A nanobody against a fish cystatin, mutant by mutant

Our target is a cystatin domain-containing protein from Leuciscidae, the minnow family. The site combines a helix and the loops beyond it with neighboring strands, offering hydrophobic side chains, exposed backbone and lysines.

The target sequence is: MTTEKQMPGGWSTEKPVTDEVENMCIKVANQAGVHFDVFIPKTYRHQTVAGRNFLVKVKVAEDDKYLHAMIFQAPSEGGKLTVKGVQYPKSNKDPLVPF

The starting nanobody is: QVQLVESGGGLVQAGDSLRLSCAASGRTSSLYTMGWFRQALGKEREFVAVISGSGGRTYYTDSVKGRFTISRDNAKNTVYLQMNSLKPEDTAVYYCARDIILIINEDNEIYAVAYWGQGTQVTVSS

A model of the two together, with the target as the first chain:
Amino acid sequence: MTTEKQMPGGWSTEKPVTDEVENMCIKVANQAGVHFDVFIPKTYRHQTVAGRNFLVKVKVAEDDKYLHAMIFQAPSEGGKLTVKGVQYPKSNKDPLVPF
Amino acid sequence: QVQLVESGGGLVQAGDSLRLSCAASGRTSSLYTMGWFRQALGKEREFVAVISGSGGRTYYTDSVKGRFTISRDNAKNTVYLQMNSLKPEDTAVYYCARDIILIINEDNEIYAVAYWGQGTQVTVSS
């Protein structure tokens, strides 16, 4: 059993995406203007700031090809999602490290 | 090693058309996104058009919508850019790109590209 602990400005441990995080990724992907042929969010880490930062590992091909995305959610209810950056290409074994 | 070879650039007059081609070589184990970027003298390289691995999804920068068409022939591992109604502001070096992630936020755009071609010059005189 894991209790999530975060210090202010700290990042959570890596964990499987929830329905909420997956839906967040889908909304962001639709904003991108190019739909991926494969788009499967796998794991994430989050950080509480003024708003929320999400670092998400997303499978984007049938082979060992992933992206790491930094997504910011603004502090308001239903907060606006902004992709702060991406790292690509990544493999499944690459650690999910804030950037 | 992946190599991208562009062709079809040249000097044309405003209103003319050109078709750029980019043949990709090298090993691949999956379909990959391909596209075109351009860089005018003294400017940053910018996104022009992107096509998904299957060819079913395309996206264009606003300034070329309705004039440029991206397409691909996966049997030939080749992507094309049909450029119609060319304008002097289309003058740039055009770069083929493969294995592209493009994300358009409301306030910015972000891209990552695994492989670039050498570029082909397109010059549009008035």

Residues are numbered sequentially along each chain, rather than by an antibody scheme. Every structure and binding effect here is computed, and none is measured.

At the outset, the nanobody's CDR2 loop rests on target residues Gly33 to His35, while its CDR3 covers the strands and reaches Lys65 and Lys80. Mutations are always in the nanobody, and each mutant is compared with the parent, the best design so far.

We begin with lysine in place of Ser52 and isoleucine in place of Asn105. The predicted effect is negative, and no reliable binding pose emerges. In CDR2, Ser52 has no steady contact, but Asn105 in CDR3 hydrogen-bonds to the backbone of target Val83. An isoleucine side chain cannot make such a bond, although the lysine may share the blame.

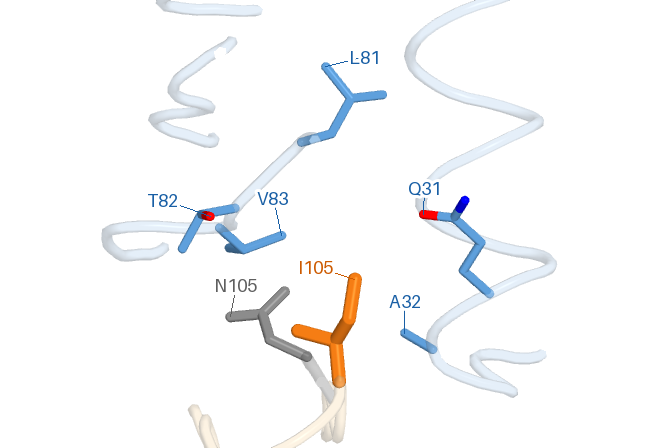
Isoleucine in place of Asn105 near target Thr82 and Val83, with the old side chain gray, the new one orange and target residues blue. The close-ups each come from a single predicted structure, whose polar contacts are dashed; a bond that most other predictions lack is treated as absent in the text.

With tyrosine in place of Ile101 and leucine in place of Ile104, both in CDR3, the predicted effect is negative. Ile104 only grazes target Gln31, whereas Ile101 nestles among the target's Phe36, Leu67, Val86 and Tyr88. The mutant's pose is uncertain, perhaps because a rigid, polar-tipped ring suits that hydrophobic patch poorly.

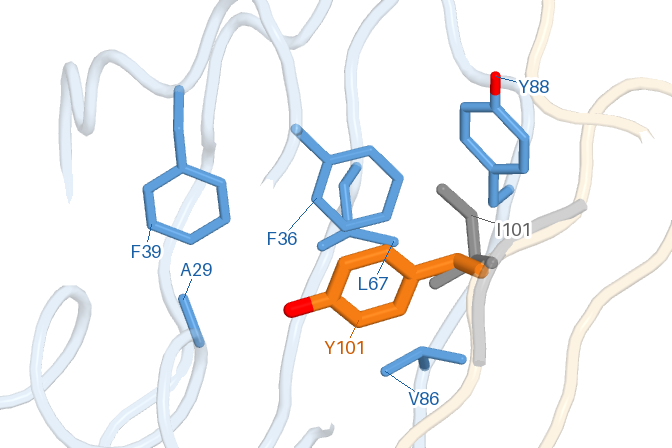
Tyrosine in place of Ile101, with target Phe36, Leu67, Val86 and Tyr88.

Next come isoleucine in place of Leu102 and valine in place of Ile104, and the predicted effect is neutral. Residue 102, previously at the fringe, forms a backbone hydrogen bond with target Gly33, while residue 104 still just brushes Gln31. The nanobody's Ile110 loses target Gly85. These small shifts leave the parent standing.

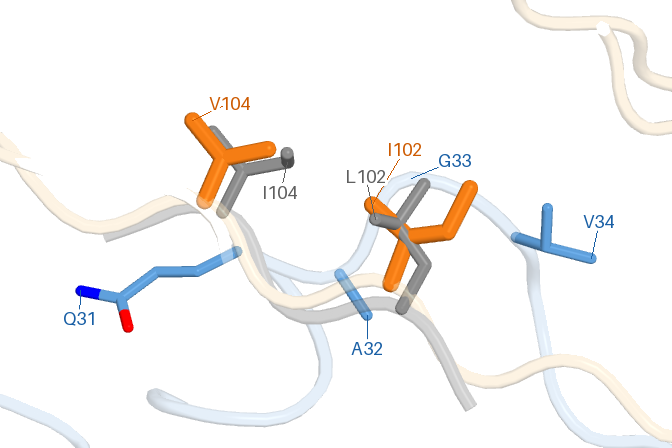
Isoleucine in place of Leu102 and valine in place of Ile104, beside target Gln31 to Val34.

Tryptophan in place of Asp99, with tyrosine in place of Asn108, has a negative predicted effect. In the parent's CDR3, Asn108 hardly reaches the target, but Asp99 forms a salt bridge with target Lys65 and leans on Tyr88. Removing that charge may be why the mutant finds no dependable pose.

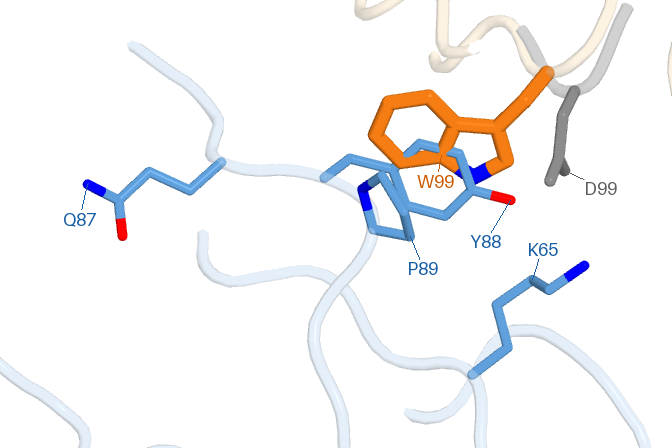
Tryptophan in place of Asp99, overlaid on the parent's pose near target Lys65 and Tyr88.

Now take leucine in place of both Ile101 and Ile110. The predicted effect is neutral, so we keep the parent. Leu101 meets the same hydrophobic partners as isoleucine, suggesting that either aliphatic shape fits. Leu110 gives up the hold on target Val83 to Gly85, at no evident net cost.

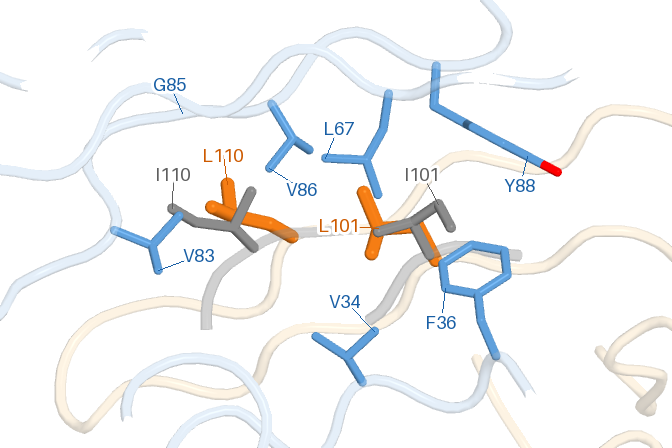
Leucine in place of Ile101 and Ile110, with target Phe36, Leu67, Val83, Val86 and Tyr88.

For asparagine in place of Ser30 in CDR1 and arginine in place of Leu102, the predicted effect is neutral. Asn30 comes just within reach of target Asp37, and Arg102 bonds to target Gly33 backbone to backbone. That bond needs no particular side chain, which may explain why such a different residue is tolerated.

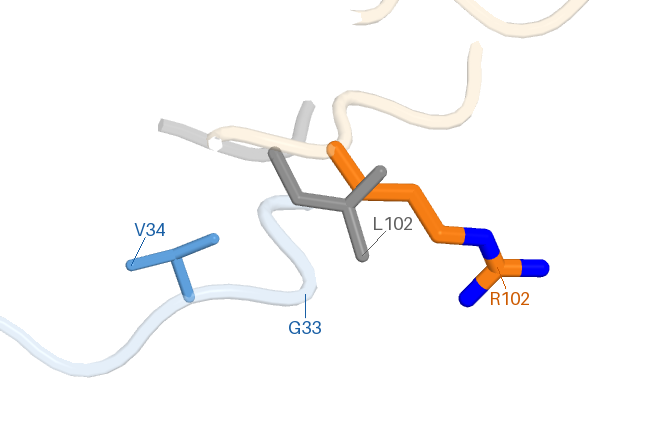
Arginine in place of Leu102, beside target Gly33 and Val34.

Tryptophan in place of Ile110, on its own, gives a negative predicted effect. Isoleucine lies along the target strand from Val83 to Gly85, while the mutant cannot be placed with confidence. The large indole ring is plausibly too bulky there.

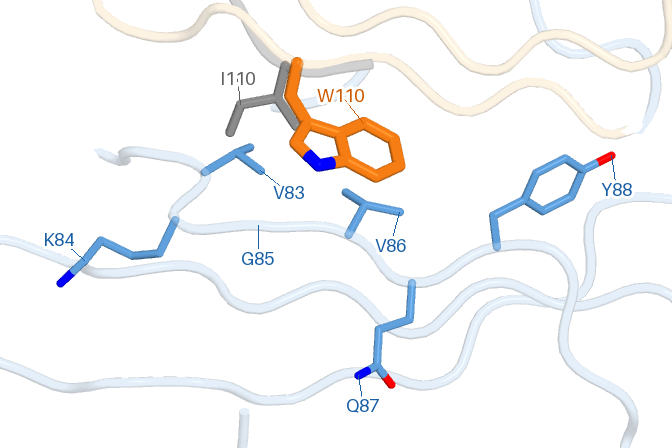
Tryptophan in place of Ile110, along target Val83 to Tyr88.

With glutamate in place of Ser52 and aspartate in place of Glu106, the predicted effect is positive. Where serine made no lasting contact, Glu52 reaches target Val34 and His35 and hydrogen-bonds to the His35 backbone. In CDR3, Asp106 preserves the salt bridge to target Lys80, and a repulsion between nanobody Arg98 and target Lys65 disappears. Glu52 seems the likelier contributor, though neither mutation is tested alone. This mutant becomes the parent.

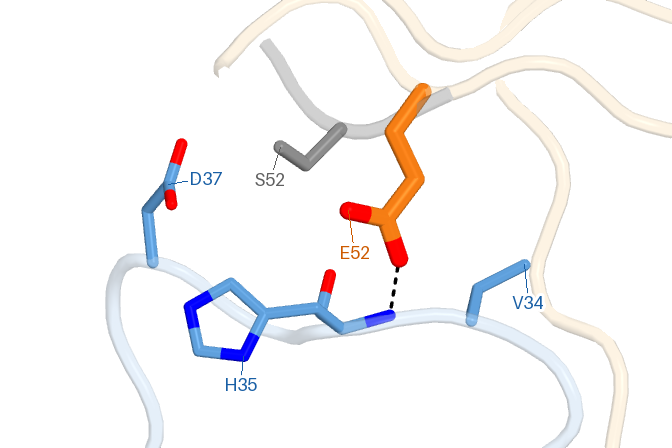
Glutamate in place of Ser52, with target Val34, His35 and Asp37.

The next mutant carries glutamate in place of Asp99, tyrosine in place of Leu102 and leucine in place of Ile110. Its predicted effect is negative. Glu99 keeps the salt bridge to target Lys65 but loses a hydrogen bond to Tyr88. Tyr102 retains only its backbone bond, and Leu110 covers less of the target strand. The interface thins in several places, so we cannot single out a cause.

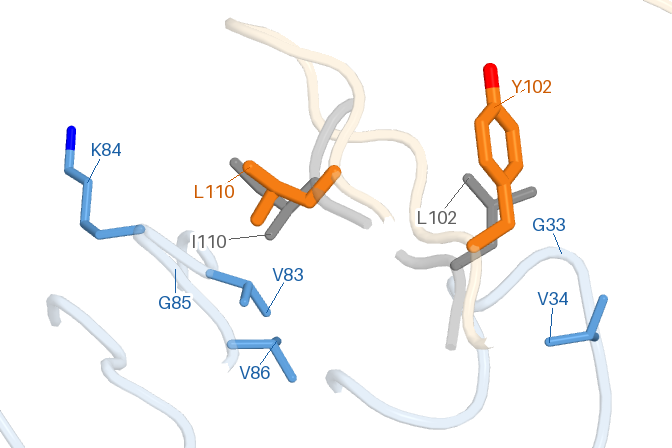
Leucine in place of Ile110 and tyrosine in place of Leu102, near target Gly33, Val34 and Val83 to Val86.

Aspartate in place of Tyr32 in CDR1, together with tyrosine in place of Asp106, has a neutral predicted effect. Residue 32 loses its faint contact with target Lys65, and the salt bridge to Lys80 goes. New packing of nanobody Leu31 against target Phe36 and Tyr88 may compensate. The parent stays.

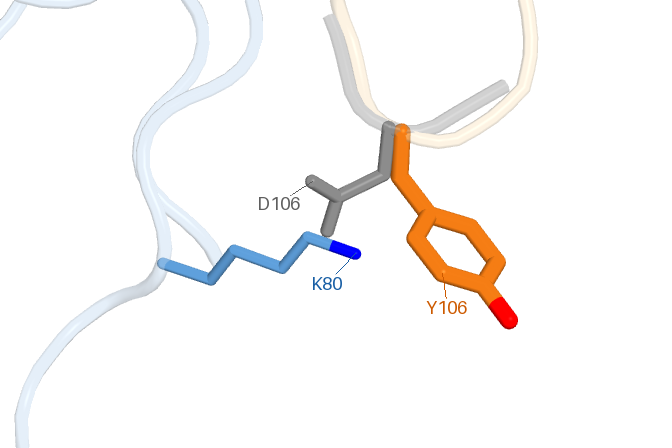
Tyrosine in place of Asp106, beside target Lys80.

Consider lysine in place of Ile101, phenylalanine in place of Ile103 and leucine in place of Ala112, all in CDR3. The predicted effect is strongly negative, with no credible pose. The original residues all make nonpolar contacts, with target Phe36, Ala32, Val83 and Tyr88 among them. Burying lysine's charge there looks costly, but the combination cannot isolate it.

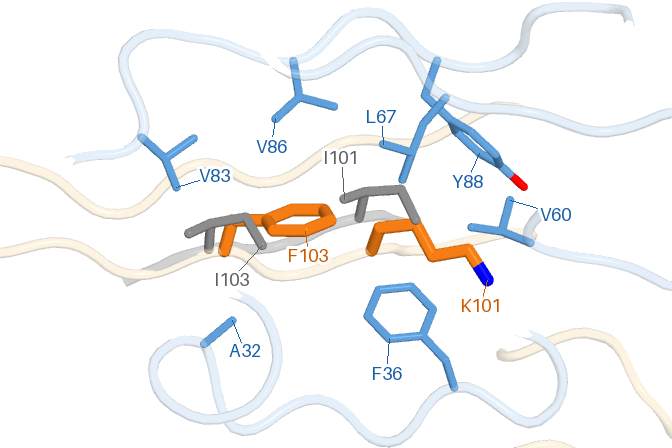
Phenylalanine in place of Ile103 and lysine in place of Ile101, with target Ala32, Phe36, Leu67, Val83 and Tyr88.

For tryptophan in place of Ile100, the predicted effect is strongly negative, and the pose becomes unreliable. Ile100 scarcely meets target Val34, so the contacts do not explain this. Perhaps it supports the shape of CDR3.

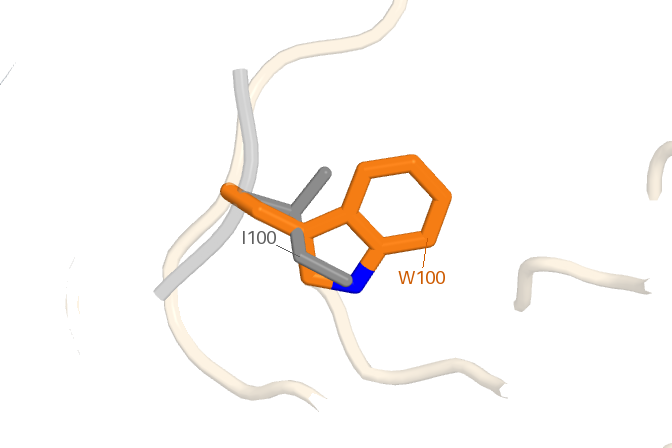
Tryptophan in place of Ile100, with no target residue close enough to be drawn.

Glycine in place of Tyr59 in CDR2 yields a negative predicted effect. The tyrosine rests against target Gly33 and Val34, and glycine has no side chain to do so. The nanobody's Glu52, Leu102 and Asn105 also lose contacts, suggesting that the ring helps seat the wider interface.

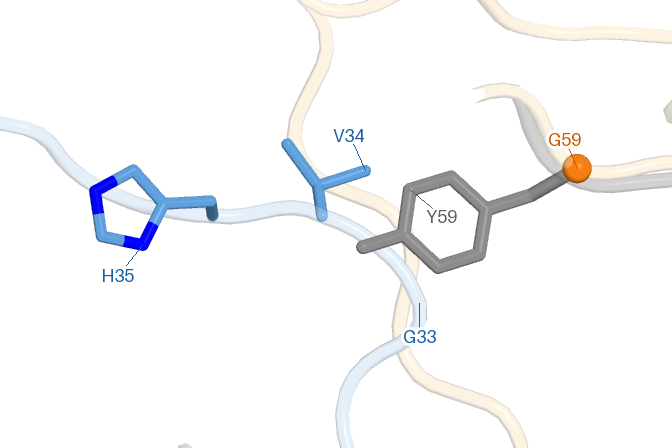
Glycine in place of Tyr59, beside target Gly33, Val34 and His35.

When we try phenylalanine in place of Ile103 alone, the predicted effect is positive. Isoleucine touches target Ala32 and Val83; the ring keeps these and adds Val28, Phe36, Leu67 and Val86. It appears to fill a hydrophobic hollow between helix and strands, so the earlier triple mutant probably suffered from its other mutations. This is our new parent.

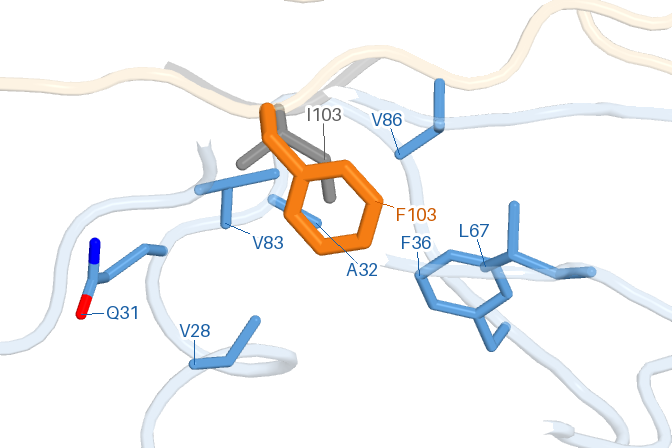
Phenylalanine in place of Ile103, among target Val28, Ala32, Phe36, Leu67, Val83 and Val86.

The predicted effect of arginine in place of Ile101 is strongly negative. Isoleucine's packing against target Phe36, Leu67 and Tyr88 gives way to an unresolved pose. Taken with the leucine, tyrosine and lysine mutants, this suggests a preference for a compact, uncharged aliphatic group.

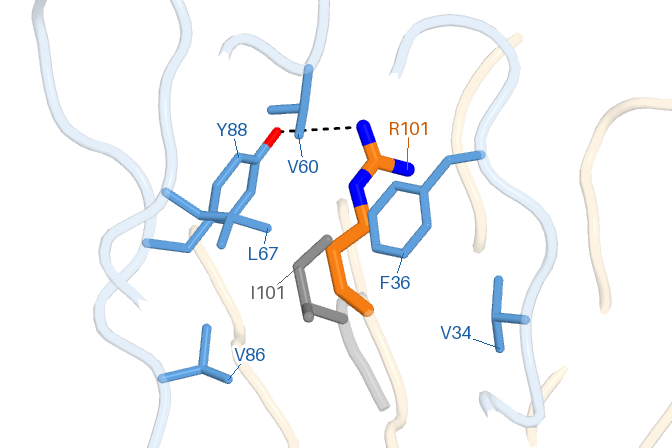
Arginine in place of Ile101, with target Phe36, Leu67, Val86 and Tyr88.

With tyrosine in place of Glu109 and glycine in place of Ala112, the predicted effect is positive, and both carry forward. Residue 109 has no steady target contact before or after, and glycine loosens the contact with target Tyr88. The gains appear in CDR2, where Val50 and Glu52 meet target Val34 and Arg57 hydrogen-bonds to the Gly33 backbone. The mutations may act indirectly, by letting CDR3 settle differently.

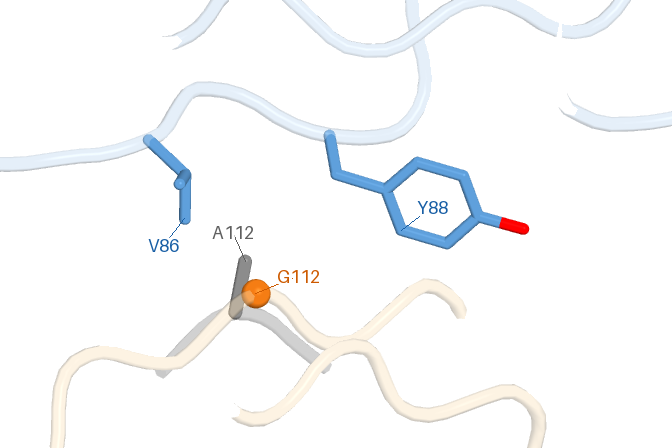
Glycine in place of Ala112, near target Val86 and Tyr88.

Serine in place of both Leu31 and Thr33 in CDR1, plus glutamate in place of Asp99, gives a positive predicted effect. Ser31 newly skims target Asp37, Ser33 eases off Val34, and Glu99 holds Lys65 while releasing Tyr88. Elsewhere, nanobody Leu102, Ala114 and Tyr115 gain contacts with target Val34, Tyr88 and Lys65, respectively, as Ile110 loses some. Glu99 also appeared in a poorer mutant, so we can credit only the combination, which becomes the parent.

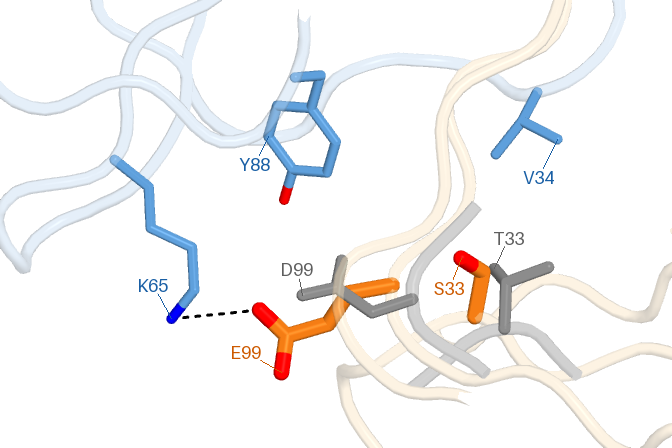
Glutamate in place of Asp99 and serine in place of Thr33, with target Val34, Lys65 and Tyr88.

For tryptophan in place of Phe103 and glycine in place of Ala114 in CDR3, the predicted effect is neutral. Tryptophan occupies the same hollow and hydrogen-bonds to the backbone of target Val28. Glycine, however, gives up packing on target Tyr88, and nanobody Arg98 again approaches the like-charged Lys65. Gains and losses may cancel, and the parent remains.

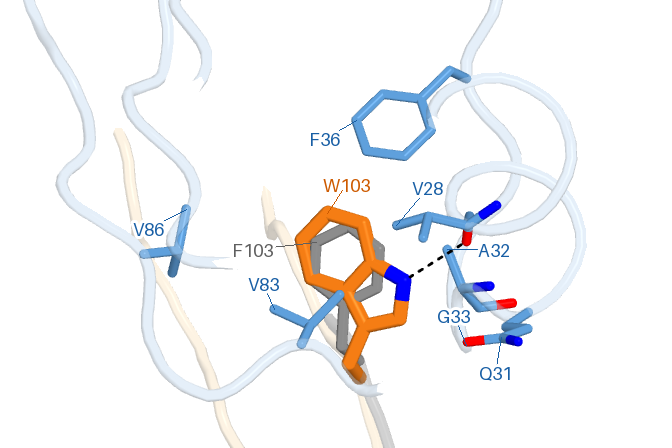
Tryptophan in place of Phe103, among target Val28, Gln31, Ala32, Phe36, Val83 and Val86.

Lysine in place of Leu102, with valine in place of Ile110, has a strongly negative predicted effect, leaving no trustworthy pose. In this parent, Leu102 lies against target Gly33 and Val34, and Ile110 against Gly85 and Val86. Lost packing could matter, but an earlier parent tolerated arginine at 102, so charge alone is an unconvincing explanation.

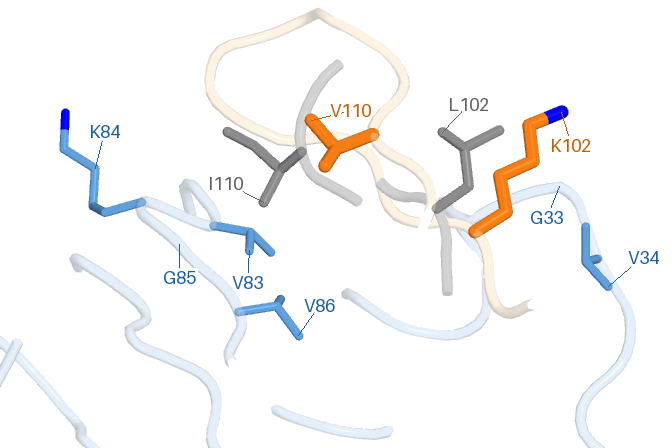
Lysine in place of Leu102 and valine in place of Ile110, near target Gly33, Val34, Gly85 and Val86.

The best design overall is therefore the one that adds Ser31, Ser33 and Glu99 to Glu52, Asp106, Phe103, Tyr109 and Gly112. It is predicted to bind far better than the starting nanobody, with a confidently modelled interface.

Its sequence is: QVQLVESGGGLVQAGDSLRLSCAASGRTSSSYSMGWFRQALGKEREFVAVIEGSGGRTYYTDSVKGRFTISRDNAKNTVYLQMNSLKPEDTAVYYCAREIILFINDDNYIYGVAYWGQGTQVTVSS

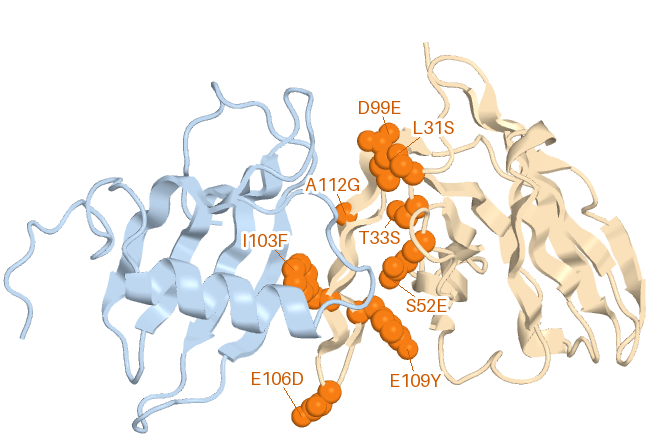
The final complex, with the target pale blue, the nanobody pale orange and side chains that differ from the start as orange spheres.

So what does this target want? The predictions favor a hydrophobic center: an aromatic ring at nanobody position 103, between the target's helix and strands, and isoleucine or leucine at 101, against target Phe36, Leu67 and Tyr88. Around it, they favor an acid at 99 for target Lys65, glutamate at 52 for His35, and asparagine at 105 for the Val83 backbone, although these are tested only in combinations. Nanobody residue 102 bonds to the target's Gly33 through its backbone, while the acid at 106 facing Lys80 appears replaceable. The predictions argue against positive charge at 101, tryptophan at 100 or 110, and stripping away the side chain of the nanobody's Tyr59.